# Designing a minibinder against an ATP-cone domain protein

The target was an ATP-cone domain-containing protein from Candidatus Saccharibacteria.

Target sequence: MNFVIKSNGVTEAYDSYKLEKSLIEAFRITKSPAGQAEHSTKYVLAEFQKWVQDKPEITSSDISRQVGKILGNIDPSTAYIFKNFKSII

Starting binder sequence: DELIKLSKKSKQRILNLLKKTGLKGVLAVRIADKDDDEPIDPKKIKLKKVKRLRIVGNKVVLHAINEDGEDVIAQWSKNSEQAKRILKIAQQ

The predicted pose of the binder on its target:
Amino acid sequence: MNFVIKSNGVTEAYDSYKLEKSLIEAFRITKSPAGQAEHSTKYVLAEFQKWVQDKPEITSSDISRQVGKILGNIDPSTAYIFKNFKSII
Amino acid sequence: DELIKLSKKSKQRILNLLKKTGLKGVLAVRIADKDDDEPIDPKKIKLKKVKRLRIVGNKVVLHAINEDGEDVIAQWSKNSEQAKRILKIAQQ
């Protein structure tokens, strides 16, 4: 179980589904083919899980930073969108 | 998993304990929003404020603020002496 500390100080359980939707939206904005977007999203979620599994509490900024790094290694344009337009996701 | 409600008095008592002992027995400590690929020396962390205490599995997890205003997240084994002291204060 992992918890996310929001900017308002409230903590919520980490929900990989929210992150998944945010990634798909970022790929939609960069006009990535749907199959490639789904494959890349699964990859990013798996790599992020490896990072988060030993961290009982993280922040929203931790998510942005780590996902941005992982995604940046495979799709820098989409990583830029994800990091800069997180609120739309 | 359990958020432990802390009074202002309990937060101050936990802070005082940790200032006196340091992060003795800590399993892991990190500063949130920083790259965490580098080890952090627990002895160099100086806490200013205790914000939250949570039990996650077999760990006691402390959210605090250091003197630079950064979020510190520290975890102890629930069975450690330091975790037992922190939990005892939290029950007051």

Every structure here, and every gain, loss or tie, is a computational estimate rather than a measurement.

## 1. R30K and D36E

The binder's R30 lay against target K55 and I58, hydrogen-bonded to the backbone of target E57 and formed a salt bridge with target D62. Binder D36 paired with the target's K55 and both touched and hydrogen-bonded to its W51.

The variant scored far below the starting design and could not be placed reliably on the target. Both substitutions preserved charge, so side-chain geometry probably mattered at one or both sites. The starting design remained the running best.

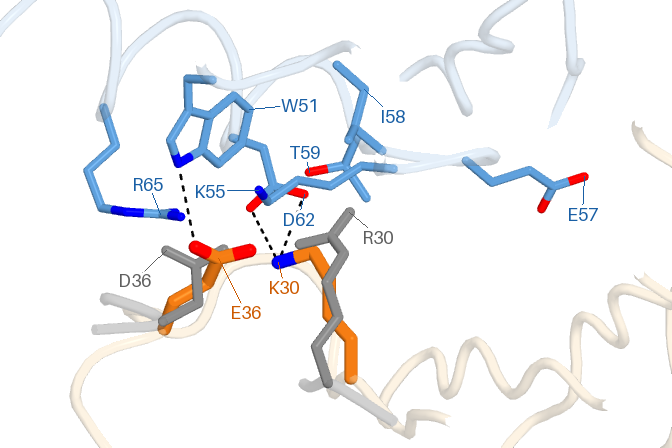
R30K and D36E near target W51, K55, E57 and D62, with old side chains in gray, new ones in orange and target residues in blue. In every panel, a dashed line is a polar contact in that particular model; only those that persist from model to model count as bonds in the text.

## 2. V56W and H63R

On neighboring binder strands, V56 touched target F3 and P56, and H63 rested against target I5.

The modelled interaction got stronger, making this the running best. W56 spread over target D54, K55 and P56 and hydrogen-bonded to the backbone of target M1. R63 kept the I5 contact and reached the backbone of target G9. Both larger side chains combine broad surface with hydrogen-bond donors, and either could have supplied the gain.

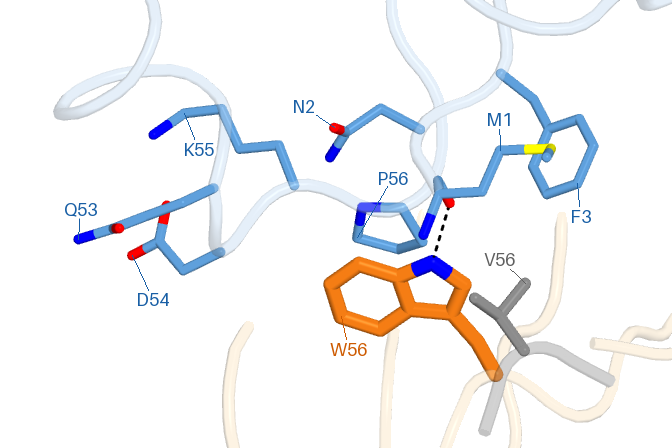
V56W beside target M1, F3, D54, K55 and P56.

## 3. K34F and R54Y

K34, in a binder loop, hydrogen-bonded to target R65 through its backbone. R54, on the binder's second strand, touched target F3, hydrogen-bonded to target T11 and formed a salt bridge with target E57.

This pair scored below the running best and was dropped. F34 only grazed target D62 and R65. Y54 contacted target P56 and hydrogen-bonded to E57, while binder R52 and R63 took up salt bridges to that glutamate. The rearrangement apparently did not make up for the contacts lost at both sites and at binder D1.

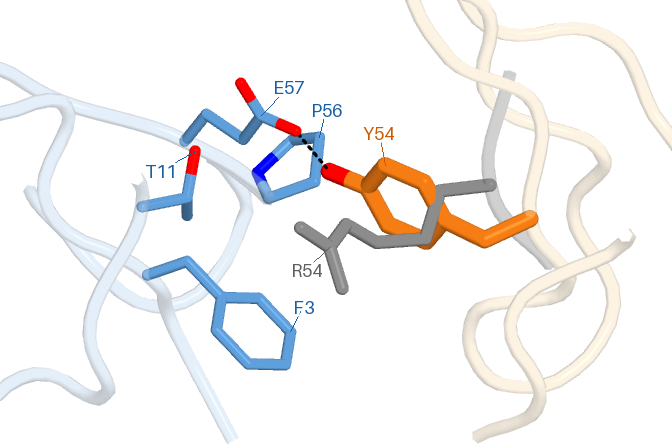
R54Y among target F3, T11, P56 and E57.

## 4. R52M

The binder's R52, also on the second strand, lay against target T11 and hydrogen-bonded to the backbone of target G9.

Methionine strengthened the modelled interaction and was carried forward. It kept only the T11 contact, but binder R63 gained a salt bridge with target E57. Removing one of several clustered arginines may have eased repulsion and let R63 settle against the glutamate.

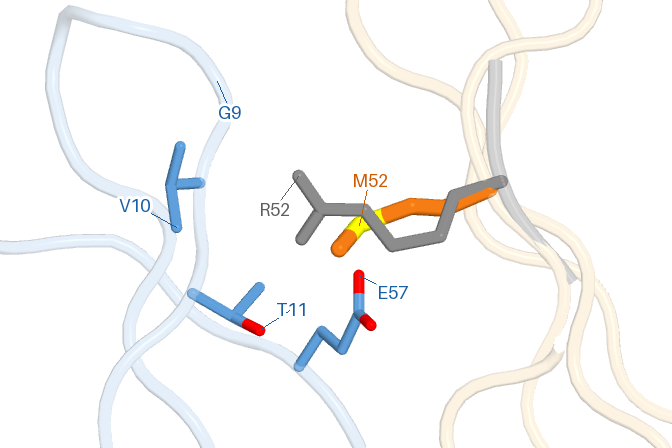
R52M near target G9, T11 and E57.

## 5. R30A and R54T

Both substitutions shortened a binder arginine. R30 linked target K55, D62 and the E57 backbone, while R54 engaged target F3, T11 and E57.

The modelled interaction became far weaker, with no dependable binding arrangement, and neither change was kept. Alanine and threonine lack the reach and charge to pair with those acidic residues, though their separate costs could not be told apart.

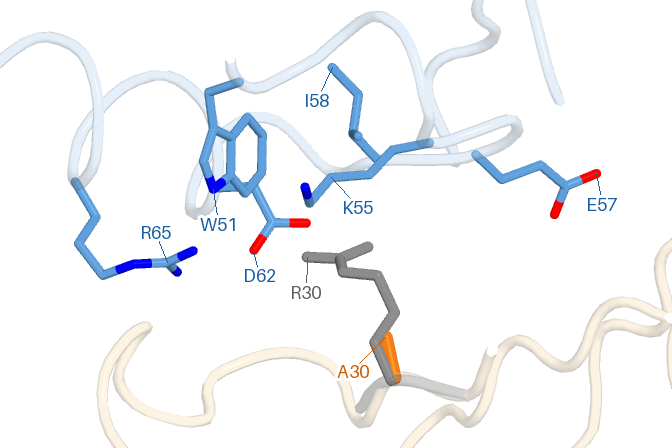
R30A, laid onto the earlier design's pose, near target K55, E57 and D62.

## 6. W56V and R63Y

Binder W56 covered target D54, K55 and P56 and bonded to the target's M1 backbone. Binder R63 contacted target I5, G9 and E57.

Scoring far below the running best, the variant had no trustworthy placement and was discarded. Valine offers less surface and no side-chain donor, and tyrosine cannot form a salt bridge, so either may have contributed.

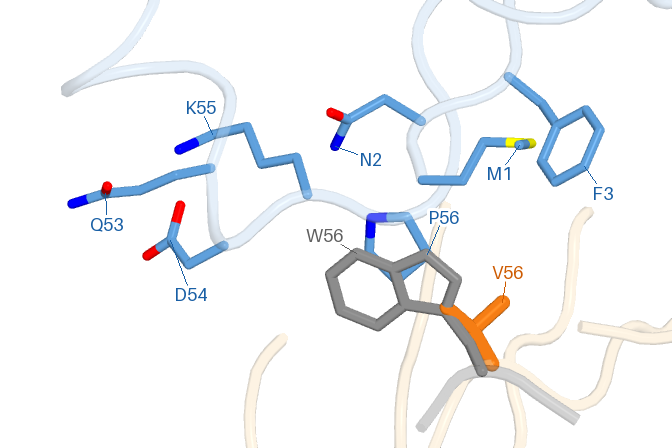
W56V with target M1, D54, K55 and P56.

## 7. W56V and V72I

Here the same substitution of the tryptophan over target D54 to P56 was paired with one at binder V72, a fourth-strand residue without a lasting target contact.

Again the modelled interaction was much weaker and the docking uncertain, so the running best stood. Losing the tryptophan was the likelier cause. However, the starting design had docked with valine there, and an effect of I72 on the fold could not be excluded.

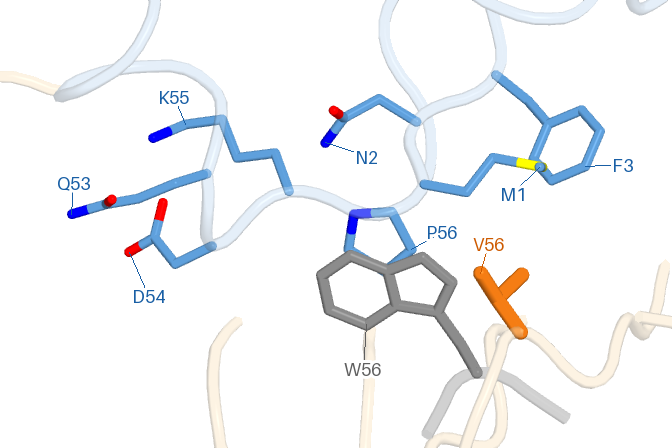
W56V against target M1, F3 and D54 to P56.

## 8. D33S and I73N

The binder's loop residue D33 touched target T59 and S61, hydrogen-bonded to T59, and bonded through its backbone to target D62, whose negative charge lay close to its own. Binder I73 leaned on target E57.

The variant fell far below the running best and was set aside, its position on the target unresolved. Serine should have relieved the charge clash, so asparagine may have disturbed the fourth strand, where isoleucine is a more natural fit. Neither change was tested alone.

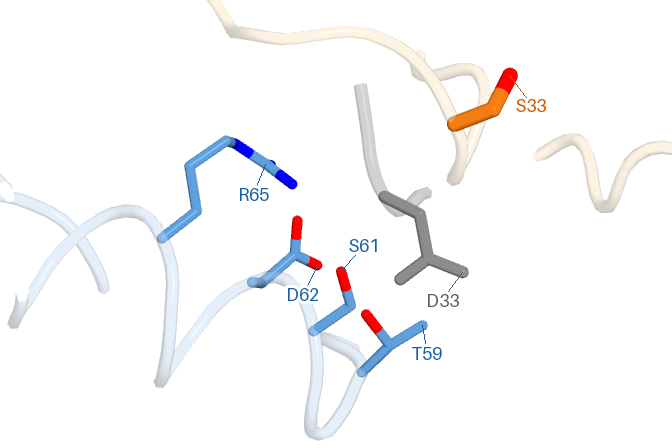
D33S near target T59, S61, D62 and R65.

## 9. A32R and I73E

Binder A32 only brushed target T59 and D62, while binder I73 touched target E57.

The modelled interaction weakened sharply, and the pair was rejected. R32 did form a salt bridge with E57 and contact T59, and E73 lay against target P56. But binder D1, D33 and R54 lost their respective contacts with target F3, S61 and T11. Placing a glutamate near the acidic E57 may have been costly, as may crowding from the new arginine.

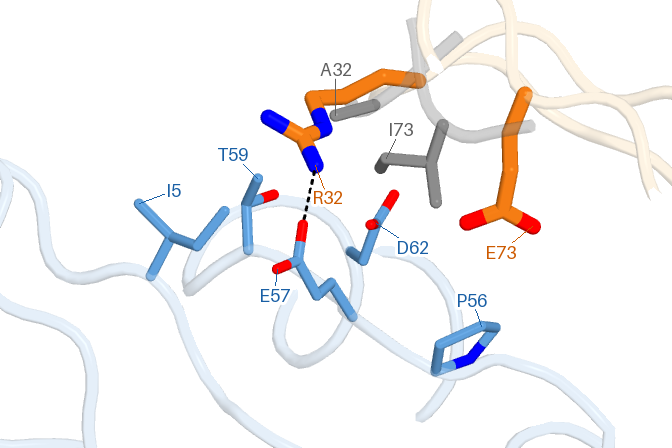
A32R and I73E around target P56, E57, T59 and D62.

## 10. R54I and Q75E

Binder R54 held target F3, T11 and E57. Binder Q75 touched target P56 and hydrogen-bonded to the backbone of target D54.

This variant scored far lower, yielded no credible complex and went no further. Isoleucine cannot make arginine's polar contacts, and glutamate replaces glutamine's donor group with a negative charge near a target aspartate. Both were plausible liabilities.

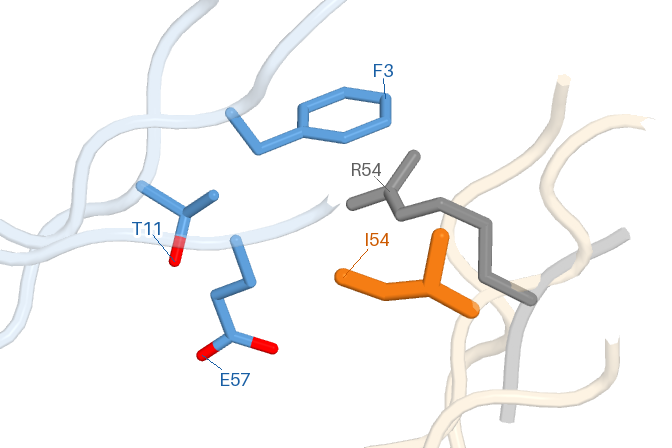
R54I beside target F3, T11 and E57.

## 11. D71V

D71, on the binder's fourth strand, had no consistent contact with the target.

With valine, the design scored above the running best and replaced it. V71 made only glancing contact with target I5, too little to explain the gain convincingly. Valine may have suited the strand better, or removed an unhelpful charge near a hydrophobic target residue.

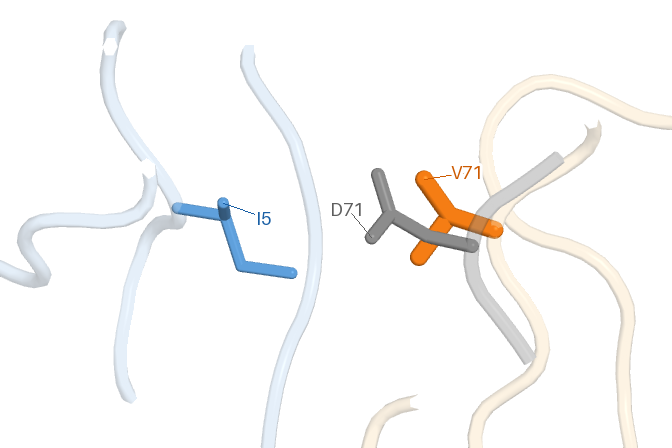
D71V near target I5.

## 12. D1Y and R63Y

The binder's N-terminal D1 touched target F3 and hydrogen-bonded to the target's M1 backbone. Binder R63 lay on target I5 and made polar contacts with target G9 and E57.

A much weaker modelled interaction followed, with no reliable docking, and both were dropped. R63Y had now appeared in two poor variants, which cast suspicion on it without clearing D1Y.

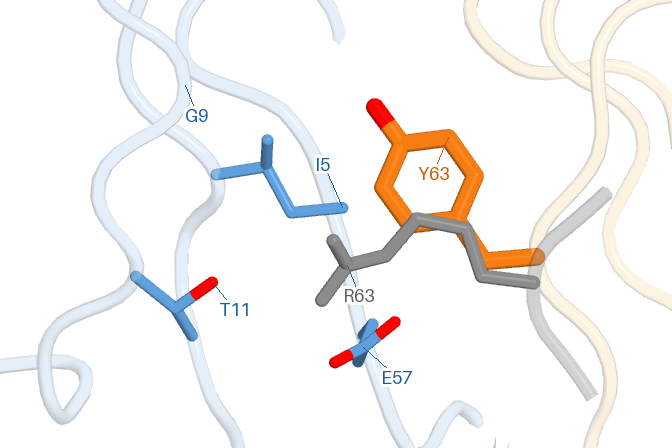
R63Y among target I5, G9, T11 and E57.

## 13. D33G and M52S

Binder D33 still contacted target T59 and S61, with its charge close to target D62. Binder M52 by now had no persistent target contact.

The modelled interaction grew stronger, and this became the running best. G33 bonded through its backbone to target D62 and R65, binder D35 settled against R65, and S52 just reached target E57. Binder I73 lost its E57 contact. Glycine probably eased repulsion and let the loop fit more closely, although serine may have shared in the gain.

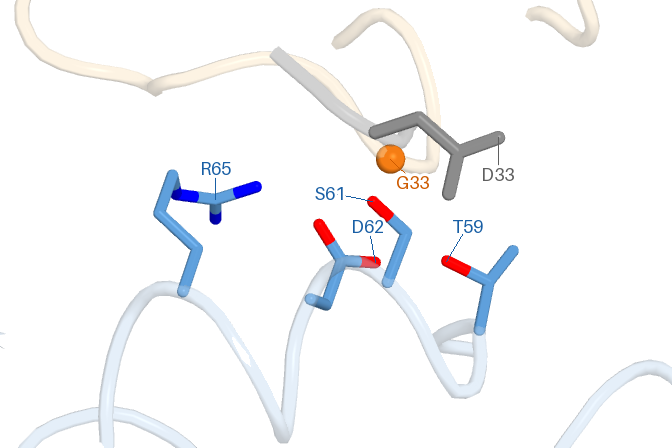
D33G with target T59, S61, D62 and R65.

## 14. R30A and S52G

Binder R30 bridged target K55, D62 and the E57 backbone, close to the like-charged target R65. Binder S52 made only marginal contact with E57.

The variant ranked far below the running best, with no convincing binding mode, and was not kept. Losing the arginine's contacts was the likelier reason, though glycine can also destabilize a strand.

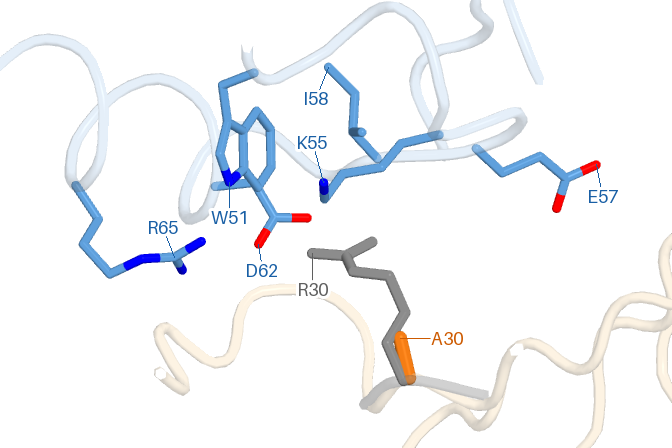
R30A, laid onto the earlier design's pose, beside target K55, E57, D62 and R65.

## 15. S52T

Threonine added a methyl group to binder S52, which skimmed target E57.

The modelled interaction was essentially unchanged, so serine stayed. T52 was just as peripheral, suggesting that the extra methyl had nothing useful to touch.

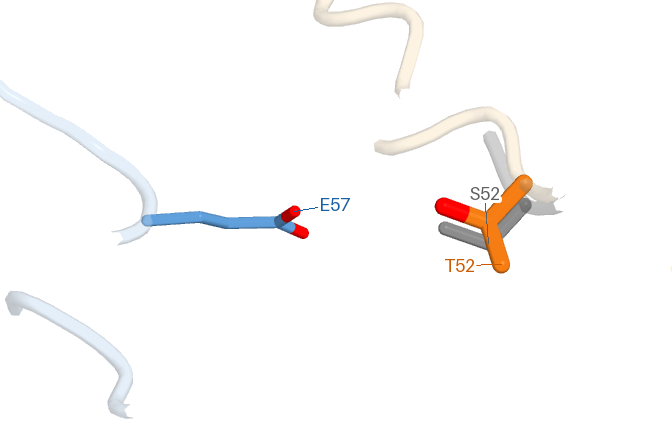
S52T near target E57.

## 16. R30H

This substitution changed only the binder arginine that touched target K55, paired with target D62 and bonded to the target's E57 backbone.

Histidine scored below arginine and was not adopted. H30 lay against target W51 and K55 and hydrogen-bonded to D62, while binder I73 regained its E57 contact. The salt bridge and the E57 backbone bond were gone, probably because histidine is shorter and mostly neutral.

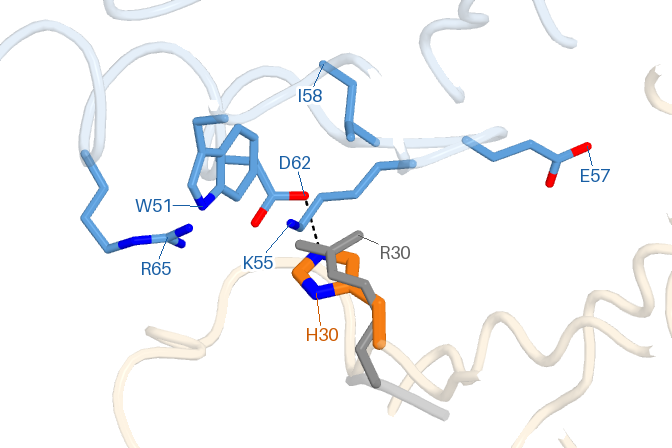
R30H among target W51, K55, E57 and D62.

## 17. K34Y and R63Y

Binder K34 met target R65 through a backbone hydrogen bond. Binder R63 spanned target I5, the G9 backbone and E57.

The modelled interaction got far weaker, leaving the running best in place. Y34 preserved the backbone bond, whereas Y63 retained only the I5 contact. That pointed to the lost G9 hydrogen bond and E57 salt bridge, consistent with the other R63Y variants, although R63Y was never tested alone.

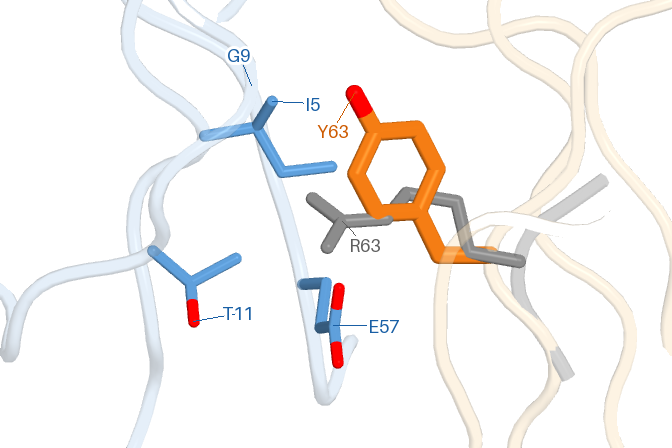
R63Y beside target I5, G9 and E57.

## 18. R30K

Lysine replaced binder R30, this time with no accompanying change, at its site against target K55, D62 and the E57 backbone.

The variant scored below the running best, so arginine stayed. K30 kept the D62 salt bridge and touched target W51 and K55, and binder I73 again reached E57. Like histidine, however, lysine missed the E57 backbone. Charge alone seemed insufficient, as arginine's broad guanidinium group could serve both partners at once.

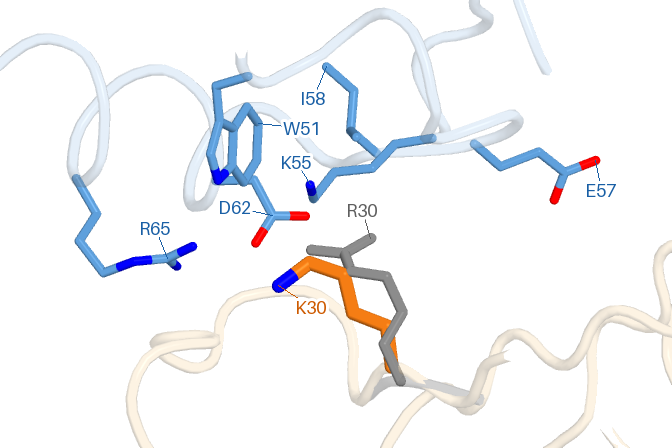
R30K near target W51, K55, E57, D62 and R65.

## What this target wants from a binder

The overall best was variant 13, which carried D33G, R52S, V56W, H63R and D71V. It scored far above the starting design, with a confidently predicted interface.

Final binder sequence: DELIKLSKKSKQRILNLLKKTGLKGVLAVRIAGKDDDEPIDPKKIKLKKVKSLRIWGNKVVLRAINEDGEVVIAQWSKNSEQAKRILKIAQQ

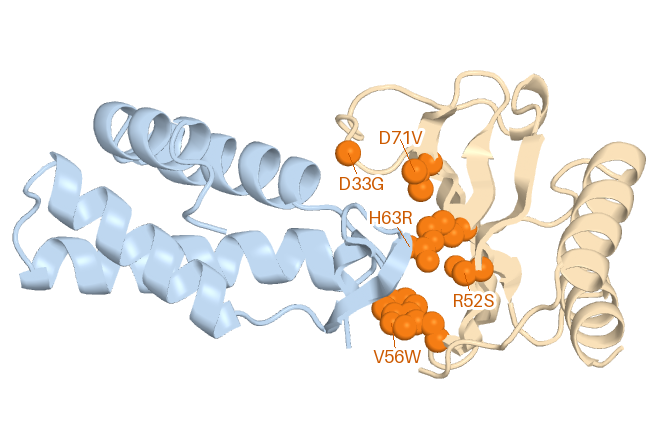
The final complex, with the target in pale blue, the binder in pale orange and side chains that differ from the start as orange spheres.

The predictions favored arginines around the target's acidic E57 and D62. The clearest case was binder R30, which reached both D62 and the E57 backbone, and outperformed lysine and histidine in single substitutions. Binder R54 and R63 paired with the E57 side chain while also touching target F3 and I5, respectively. Tryptophan at binder position 56 covered target D54 to P56, flanked by binder V61 and Q75 on P56. The evidence for positions 54, 56 and 63 came from paired substitutions.

In the binder loop, the models favored glycine at 33, its backbone bonded to target D62 and R65. Binder D35, D36 and D37 faced the target's basic K55, R65 and K69, with D36 also engaging target W51. At the binder's periphery, valine was preferred to aspartate at 71, and serine or threonine served equally at 52.

The predictions argued against replacing binder R30, R54 or R63, shrinking W56, or making position 73 polar. A new salt bridge or aromatic contact did not ensure a stronger modelled interaction when established contacts were lost along with it.